# Reading a Nanobody Interface, One Change at a Time

## The starting design and how it sat

The target was a DUF1508 domain-containing protein from a Gammaproteobacteria bacterium. The binder was a nanobody, a single antibody domain that reaches its target mainly through three loops, CDR1, CDR2 and CDR3. Residues are numbered sequentially along each chain shown, not by an antibody scheme.

Target sequence: MAVFEMKKDDKGFRFVLKTDSGQVLANSEIYTNKSSAQNGIDSIKKNAVDPEQYEVAQRQDGKYFFSLKAKNHQPVAHSLQYRNEVAVNKGMALMQKVASEAEVIDRS

Starting binder sequence: QVQLQESGGGLVQPGGSLRLSCAASGTISSLYIMGWYRQAPGKERELVASITGDDTTYYAESVEGRFTISRDNVKNTLYLQMNSLKPEDTAMYYCRDAFRRSWGQGTQVTVSS

All structures and all outcomes below, whether gains, losses or neutral results, are computed estimates and not measurements.

In the starting model, the binder sat across a target surface with three kinds of ground. One was a helix carrying Val86, Asn89, Lys90, Met92, Ala93, Gln96 and Lys97. Another was a nonpolar patch that included Val56 and Tyr64. The third was acidic, with Glu52, Glu55 and Glu85.

Each loop had its own share. In CDR1, Ile33 packed against Pro51, Tyr54, Met92, Ala93 and Gln96. In CDR2, Thr52 rested on Ala93 and Gln96, while Asp54 formed a salt bridge with Lys97. In CDR3, Phe99 lay against Val56, Tyr64 and Glu85, and three arginines, Arg96, Arg100 and Arg101, paired with Glu52, Glu85 and Glu55. The framework helped too: Tyr37 hydrogen-bonded to Asp50 and to the backbone of Glu52.

Each candidate below was built from the current lead, meaning the best design so far, and compared with it.

## CDR1 and CDR2 over the helix

The first candidate carried Gly35Arg + Asp54Ser, one change in CDR1 and one in CDR2. It ranked far worse, and the starting design stayed the lead. Gly35 had only grazed the target's Pro51, while Asp54 had paired with Lys97. The model could not place the new complex with confidence, so its contacts cannot be read. One likely factor is charge: serine cannot replace aspartate's salt bridge to a lysine.

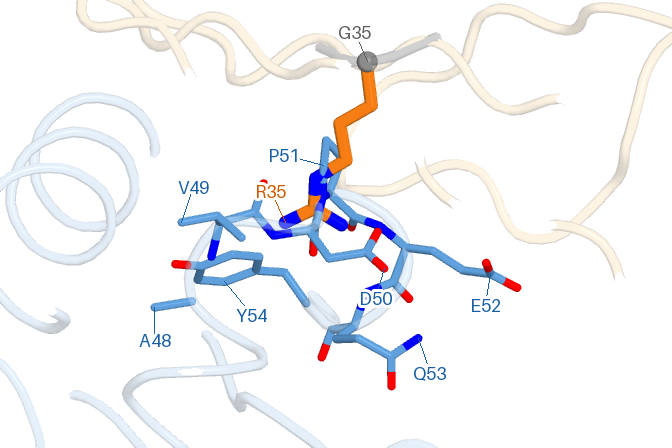
Close-up of Gly35Arg, laid onto the earlier design's pose, with the old side chain in gray, the new one in orange and target residues including Pro51 and Glu52 in blue. Only one of the repeated predictions is pictured each time, with dashes for its possible hydrogen bonds; some don't hold up in repeat predictions, and the text doesn't count them.

The next candidate combined Gly35Ser + Thr52His. It too was predicted to be far worse, and the lead did not change. Thr52 had packed on the target's Ala93 and Gln96. Again no trustworthy placement emerged, so the loss cannot be assigned to either change. Histidine is much bulkier than threonine, which may have been hard to fit against the helix.

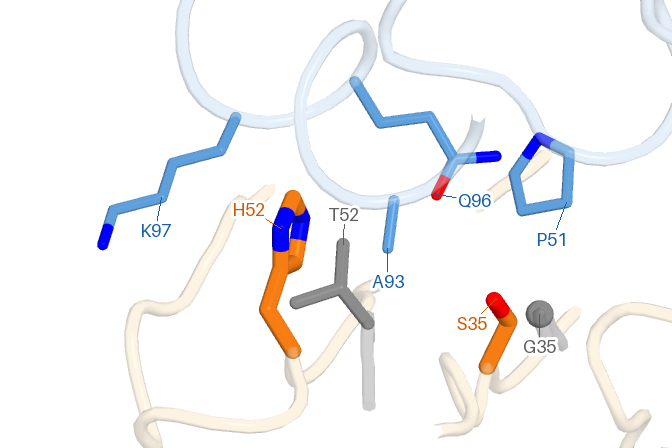
Close-up of Thr52His and Gly35Ser, with the target's Pro51, Ala93, Gln96 and Lys97.

Then came Ile33Leu + Asp54Glu, again pairing CDR1 with CDR2. This candidate came out ahead in the prediction and became the current lead. Leu33 still packed on the target's Pro51, Tyr54, Met92 and Gln96, though no longer on Ala93, and Glu54 kept the salt bridge with Lys97. Nearby, Tyr32 gained packing on Lys90 as Leu31 lost it. Both changes preserved the chemistry, nonpolar for nonpolar and acid for acid, which probably explains why the site tolerated them. Which one brought the gain is unknown.

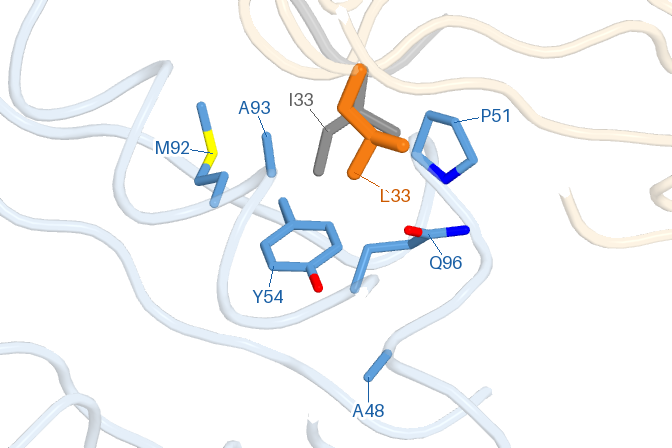
Close-up of Ile33Leu, with target residues including Pro51, Tyr54, Met92, Ala93 and Gln96.

## CDR3 at the nonpolar patch and its acidic edge

The following candidate joined Tyr58Leu in CDR2 with Phe99His in CDR3: Tyr58Leu + Phe99His. It ranked far worse and was dropped. In the lead, Tyr58 packed on the target's Val49, and Phe99 touched Val56, Tyr64, Glu85, Val88 and Asn89. The model gave no reliable pose for the pair. Histidine is more polar than phenylalanine, so it may have suited the nonpolar patch less well, but Tyr58Leu could share the blame.

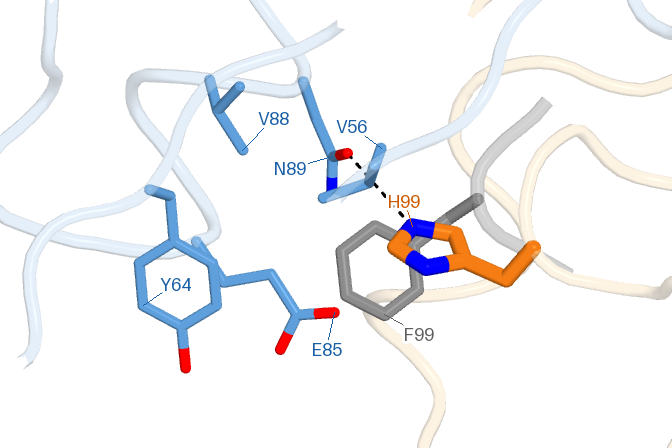
Close-up of Phe99His, with the target's Val56, Tyr64, Glu85, Val88 and Asn89.

Arg101Asn was tried alone, near the end of CDR3. It ranked better and was carried forward as the current lead. Arg101 had packed on the target's Glu55; Asn101 made no steady contact. The salt bridge between the binder's Glu54 and Lys97 also disappeared from the model. The contacts therefore do not explain the gain. They suggest only that the arginine's hold on Glu55 was not essential.

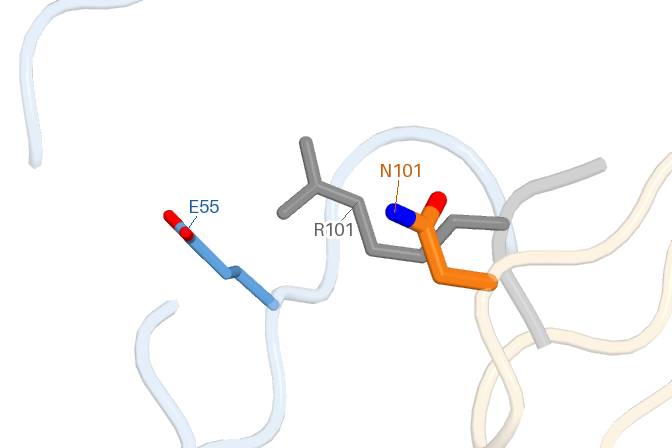
Close-up of Arg101Asn, with the target's Glu55.

## CDR2 against the helix, CDR1 beside Glu85

Thr52Ile was also a single change, in the middle of CDR2. By the model, this candidate was far less likely to bind, and the lead stood. Yet Ile52 still packed on the target's Ala93 and Gln96 and added Met92, while Leu33 gained Met92 as well. The only loss listed was Phe99's contact with Val88. The contacts do not account for so large a drop, a reminder that more packing need not mean a better prediction.

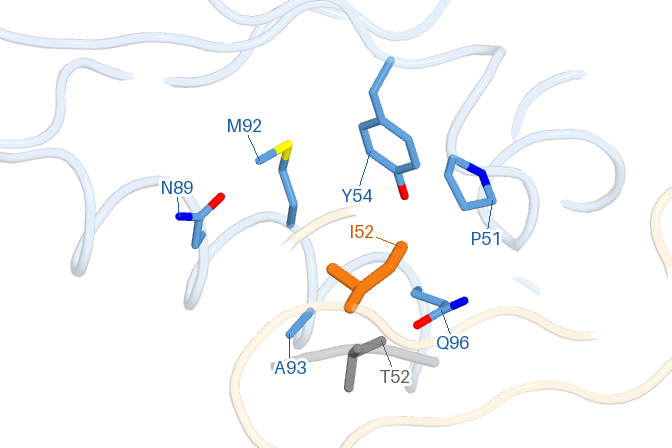
Close-up of Thr52Ile, with target residues including Met92, Ala93 and Gln96.

Tyr32Arg + Ser50Gly altered CDR1 and CDR2 together. The candidate ranked far worse and was set aside. In the lead, Tyr32 hydrogen-bonded to the target's Glu85 and packed on Glu85 and Asn89, while Ser50 hydrogen-bonded to the backbone of Val49 and packed on Pro51. Arg32 formed a salt bridge with Glu85 and a hydrogen bond to Gln58, but the whole binder had settled in a different pose. Gly50 made no steady contact; having no side chain, glycine could not replace serine's hydrogen bond. The separate effects remain unknown.

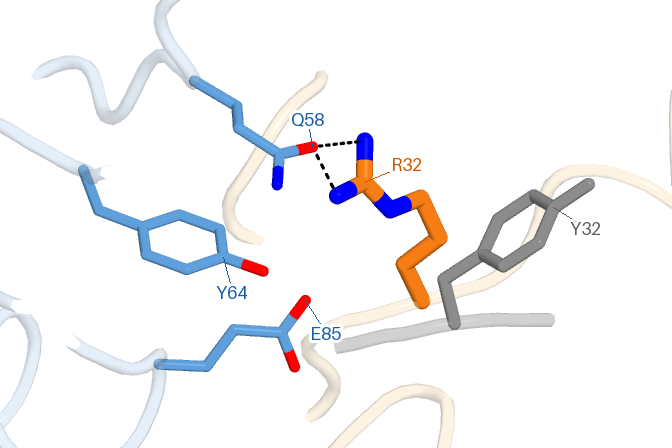
Close-up of Tyr32Arg, with the old binder laid onto the new pose and the target's Gln58, Tyr64 and Glu85 shown.

Ser29Arg + Tyr32Asp changed two CDR1 residues that both hydrogen-bonded to the target's Glu85. It ranked worse, and the lead was kept. Arg29 made a salt bridge with Glu85, and Glu54 regained its own with Lys97. Against that, Asp32 kept only its packing on Asn89, and framework Arg45 lost its salt bridge with Glu52. Placing an acid near Glu85 probably did not help, since like charges repel, but the pair was not separated.

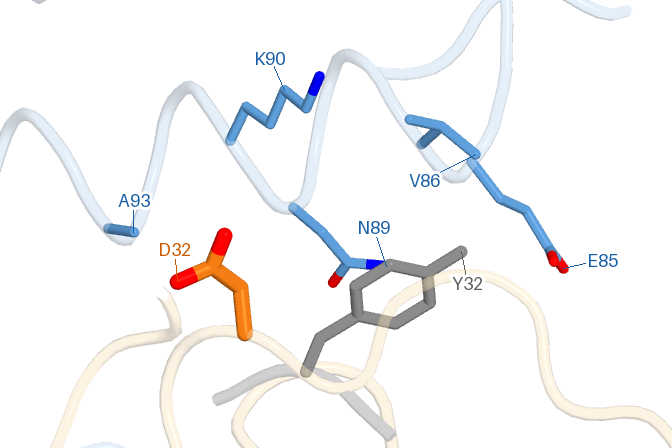
Close-up of Tyr32Asp, with target residues including Glu85, Asn89 and Lys90.

## Position 99 and the loops around it

Phe99Arg tested the center of CDR3 by itself. The candidate was predicted to be far worse, so the lead remained. Arg99 formed a salt bridge with the target's Glu85 and still packed on Val56, but lost Tyr64, Val88 and Asn89. Elsewhere, Glu52 exchanged its salt bridge with Arg45 for one with Arg96. The likely reason is polarity: a charged side chain is a poor substitute for an aromatic ring on a largely nonpolar patch.

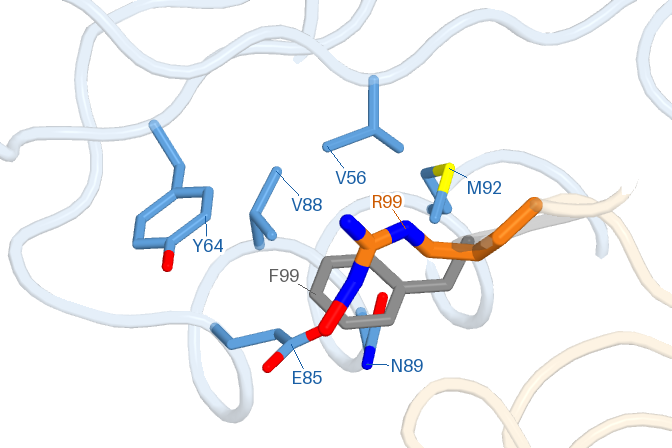
Close-up of Phe99Arg, with target residues including Val56, Tyr64, Glu85 and Val88.

Phe99Leu put a smaller nonpolar side chain in the same place. It ranked worse, though not by the wide margin of the arginine version, and was not kept. Leu99 held on to the target's Val56, Glu85 and Asn89 but lost Tyr64 and Val88. Leucine is nonpolar too, so size and the missing aromatic ring are the plausible causes.

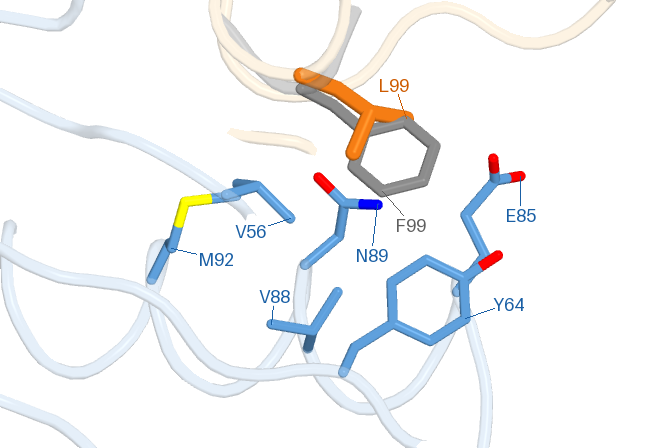
Close-up of Phe99Leu, with target residues including Val56, Tyr64, Val88 and Asn89.

Ser29Leu + Thr56Arg joined CDR1 to the far side of CDR2. This candidate fell far behind in the prediction, and the lead held. Arg56 kept Thr56's packing on the target's Lys97 and added a salt bridge with Glu101; Glu54 also paired with Lys97 again. Leu29, however, made no steady contact, whereas Ser29 had hydrogen-bonded to Glu85. A leucine side chain cannot form that bond, which may be part of the story, but the pair leaves the cause open.

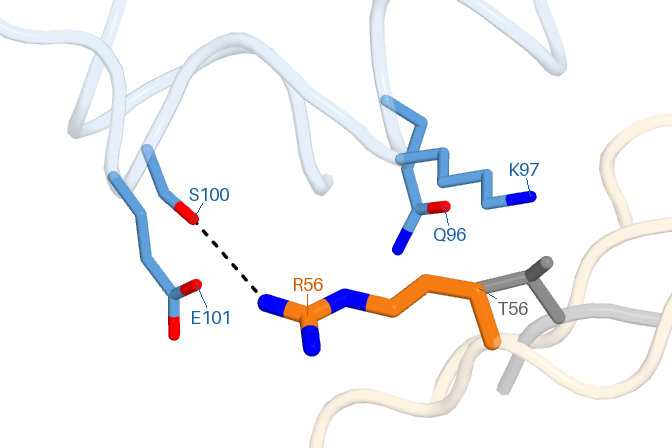
Close-up of Thr56Arg, with the target's Gln96, Lys97, Ser100 and Glu101.

Thr52Leu + Phe99Arg revisited two positions at once. The outcome was again far worse, and the lead was unchanged. Leu52 packed on the target's Ala93 but no longer on Gln96. Arg99 kept a salt bridge with Glu85 and none of the packing Phe99 had made. This fits the earlier inference that charge at position 99 does not replace a nonpolar ring; what Thr52Leu contributed cannot be told.

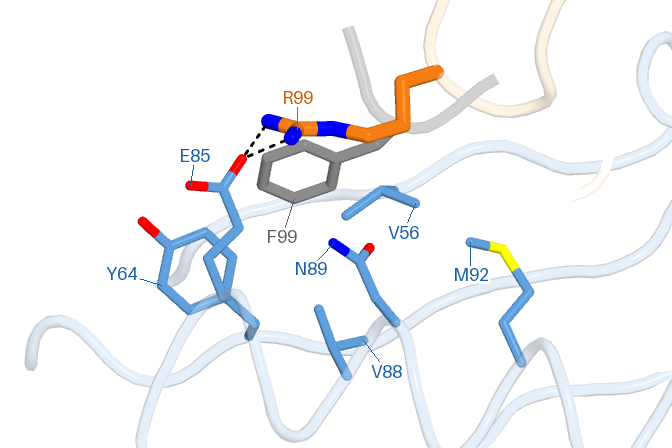
Close-up of Phe99Arg, in the candidate that also carried Thr52Leu, with target residues including Val56, Tyr64 and Glu85.

Phe99Asn placed a small polar side chain there. It ranked far worse and was not adopted. Of all the target residues Phe99 had touched, Asn99 packed only on Val56. Asparagine is both smaller and more polar than phenylalanine, and either property could explain the loss.

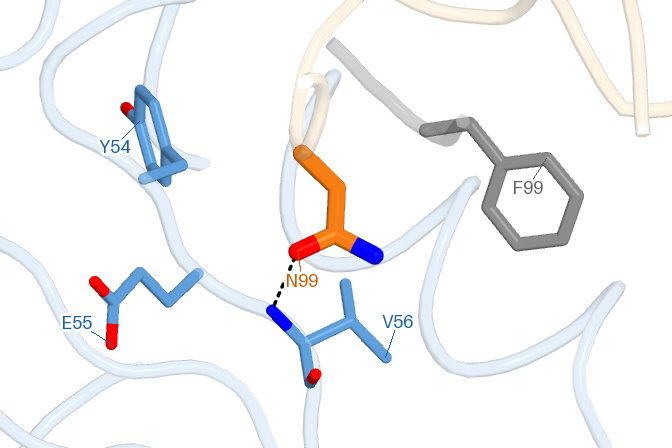
Close-up of Phe99Asn, with the old binder laid onto the new pose and the target's Tyr54, Glu55 and Val56 shown.

## Position 32 and the base of CDR3

Tyr32Phe removed a single hydroxyl group from CDR1. The candidate ranked worse, and the lead stayed in place. Phe32 still packed on the target's Glu85 and Asn89, but the hydrogen bond to Glu85 was gone. Because the change was made alone and the packing survived, the lost hydrogen bond is the most likely reason.

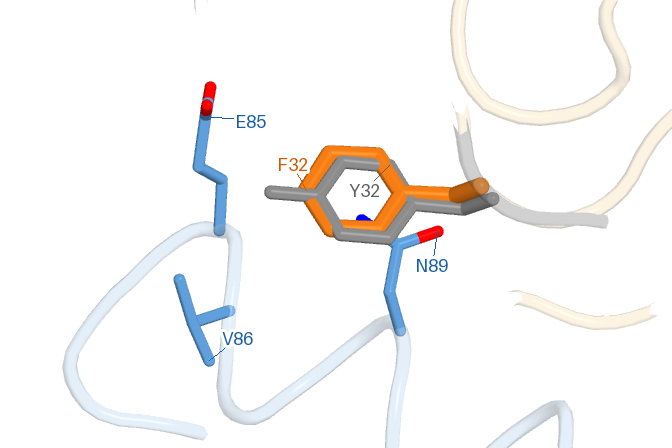
Close-up of Tyr32Phe, with the target's Glu85, Val86 and Asn89.

Thr57Gln + Arg96Tyr paired a CDR2 residue with one at the start of CDR3. It was predicted to be helpful and became the current lead. Position 57 made no steady contact before or after. Arg96 had packed on the target's Glu52; Tyr96 packed on both Glu52 and Pro51. An aromatic ring often sits well against proline, which may have favored the tyrosine, although Thr57Gln cannot be excluded as a contributor.

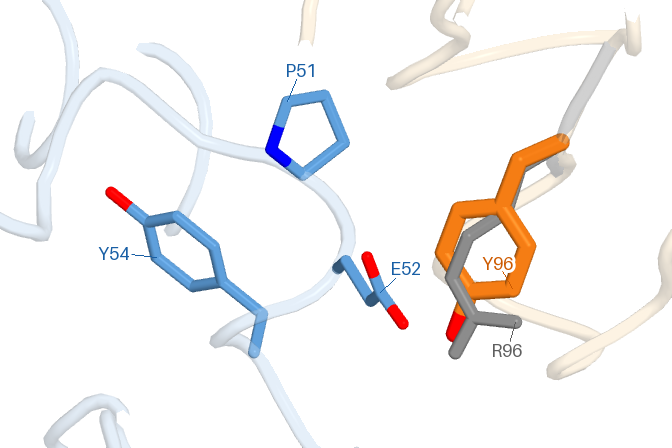
Close-up of Arg96Tyr, with the target's Pro51, Glu52 and Tyr54.

Tyr96Arg + Asn101Gly returned arginine to position 96 and put glycine at 101. It ranked worse, and the lead was retained. Arg96 made a salt bridge with the target's Glu52 but lost Pro51, and position 101 remained out of contact. Some packing appeared elsewhere, yet Ser29 and Tyr32 both lost their hydrogen bonds to Glu85. Losing those polar contacts may have outweighed the new salt bridge, but neither change can be held responsible alone.

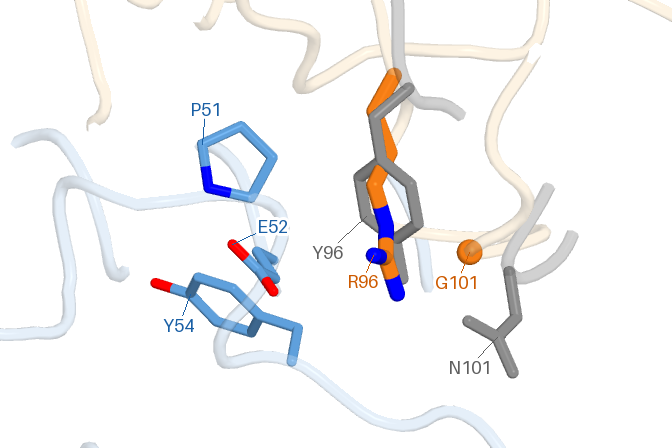
Close-up of Tyr96Arg and Asn101Gly, with the target's Pro51, Glu52 and Tyr54.

## CDR2 and CDR3 around the helix

Thr52Ile + Glu54Asp changed two nearby CDR2 residues. It ranked far worse, and the lead stood. Ile52 kept the packing on the target's Ala93 and Gln96, while Asp54 lost Glu54's contact with Ala93. Aspartate is the shorter acid, which may explain that lost contact. The size of the drop echoes what Thr52Ile did alone, and the contacts explain it no better here.

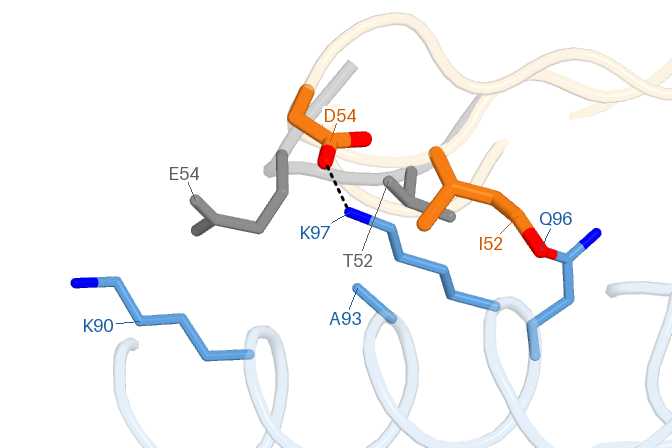
Close-up of Thr52Ile and Glu54Asp, with the target's Lys90, Ala93, Gln96 and Lys97.

Ala98Gln enlarged a small CDR3 residue. The candidate was less likely to bind, by the model, and the lead was kept. Gln98 kept Pro51, added packing on the target's Tyr54 and Met92, and hydrogen-bonded to the backbone of Tyr54. Meanwhile Ser29 lost its hydrogen bond to Glu85, Glu54 lost Ala93 and Phe99 lost Val88. The larger side chain may have gained its own contacts at its neighbors' expense.

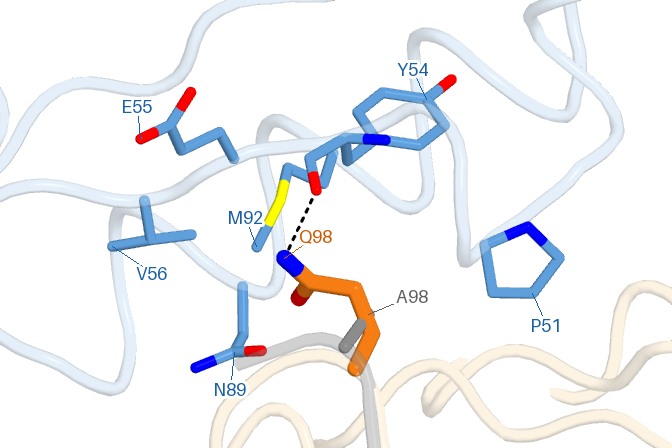
Close-up of Ala98Gln, with target residues including Pro51, Tyr54, Val56 and Met92.

## The final design

The best design overall was the lead that emerged from Thr57Gln + Arg96Tyr. It differed from the start by Ile33Leu, Asp54Glu, Thr57Gln, Arg96Tyr and Arg101Asn, and it ranked far better than the start. Its interface was modelled with confidence, but whether it really binds is unknown.

Final binder sequence: QVQLQESGGGLVQPGGSLRLSCAASGTISSLYLMGWYRQAPGKERELVASITGEDTQYYAESVEGRFTISRDNVKNTLYLQMNSLKPEDTAMYYCYDAFRNSWGQGTQVTVSS

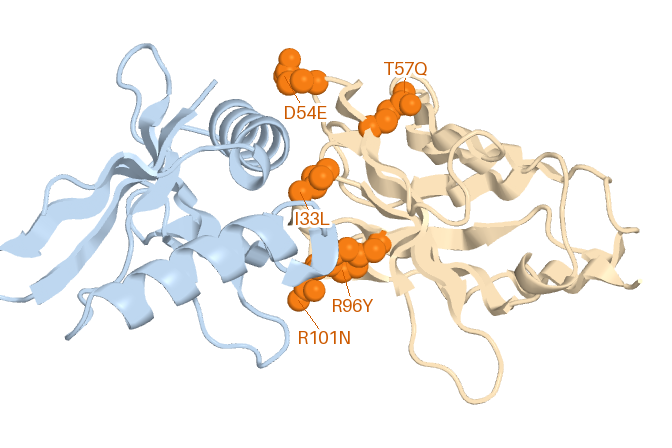
The whole final complex, with the target in pale blue, the binder in pale orange and the side chains that differ from the start as orange spheres.

## What this target wants from a binder

The clearest lesson came from position 99. The predictions favor a large, nonpolar aromatic side chain there, facing the target's Val56, Tyr64 and Val88. Leucine fell behind, and arginine and asparagine fell far behind, each as a single change. A salt bridge with Glu85 did not rescue arginine.

Beside it, the predictions favor tyrosine at 32, which both packs and hydrogen-bonds to Glu85. Phenylalanine kept the packing and still ranked worse. Serine at 29 reached the same glutamate, but its replacements were tried only in pairs, so its own worth is less certain.

Against the helix, threonine at 52 was best left alone. Isoleucine ranked far worse by itself, for reasons the contacts do not show; histidine and leucine failed only in company. Leucine at 33 and glutamate at 54 were favored as a pair, not individually proven.

Near Pro51, the predictions favor a small alanine at 98 and, more tentatively, tyrosine over arginine at 96, since each test of 96 came with a second change. At 101, asparagine outranked arginine even without touching the target.

What to avoid, then, is trading a well-packed ring for charge, dropping a hydrogen bond to Glu85, or judging a change by its own new contacts alone. Several candidates gained a salt bridge or extra packing and still ranked lower.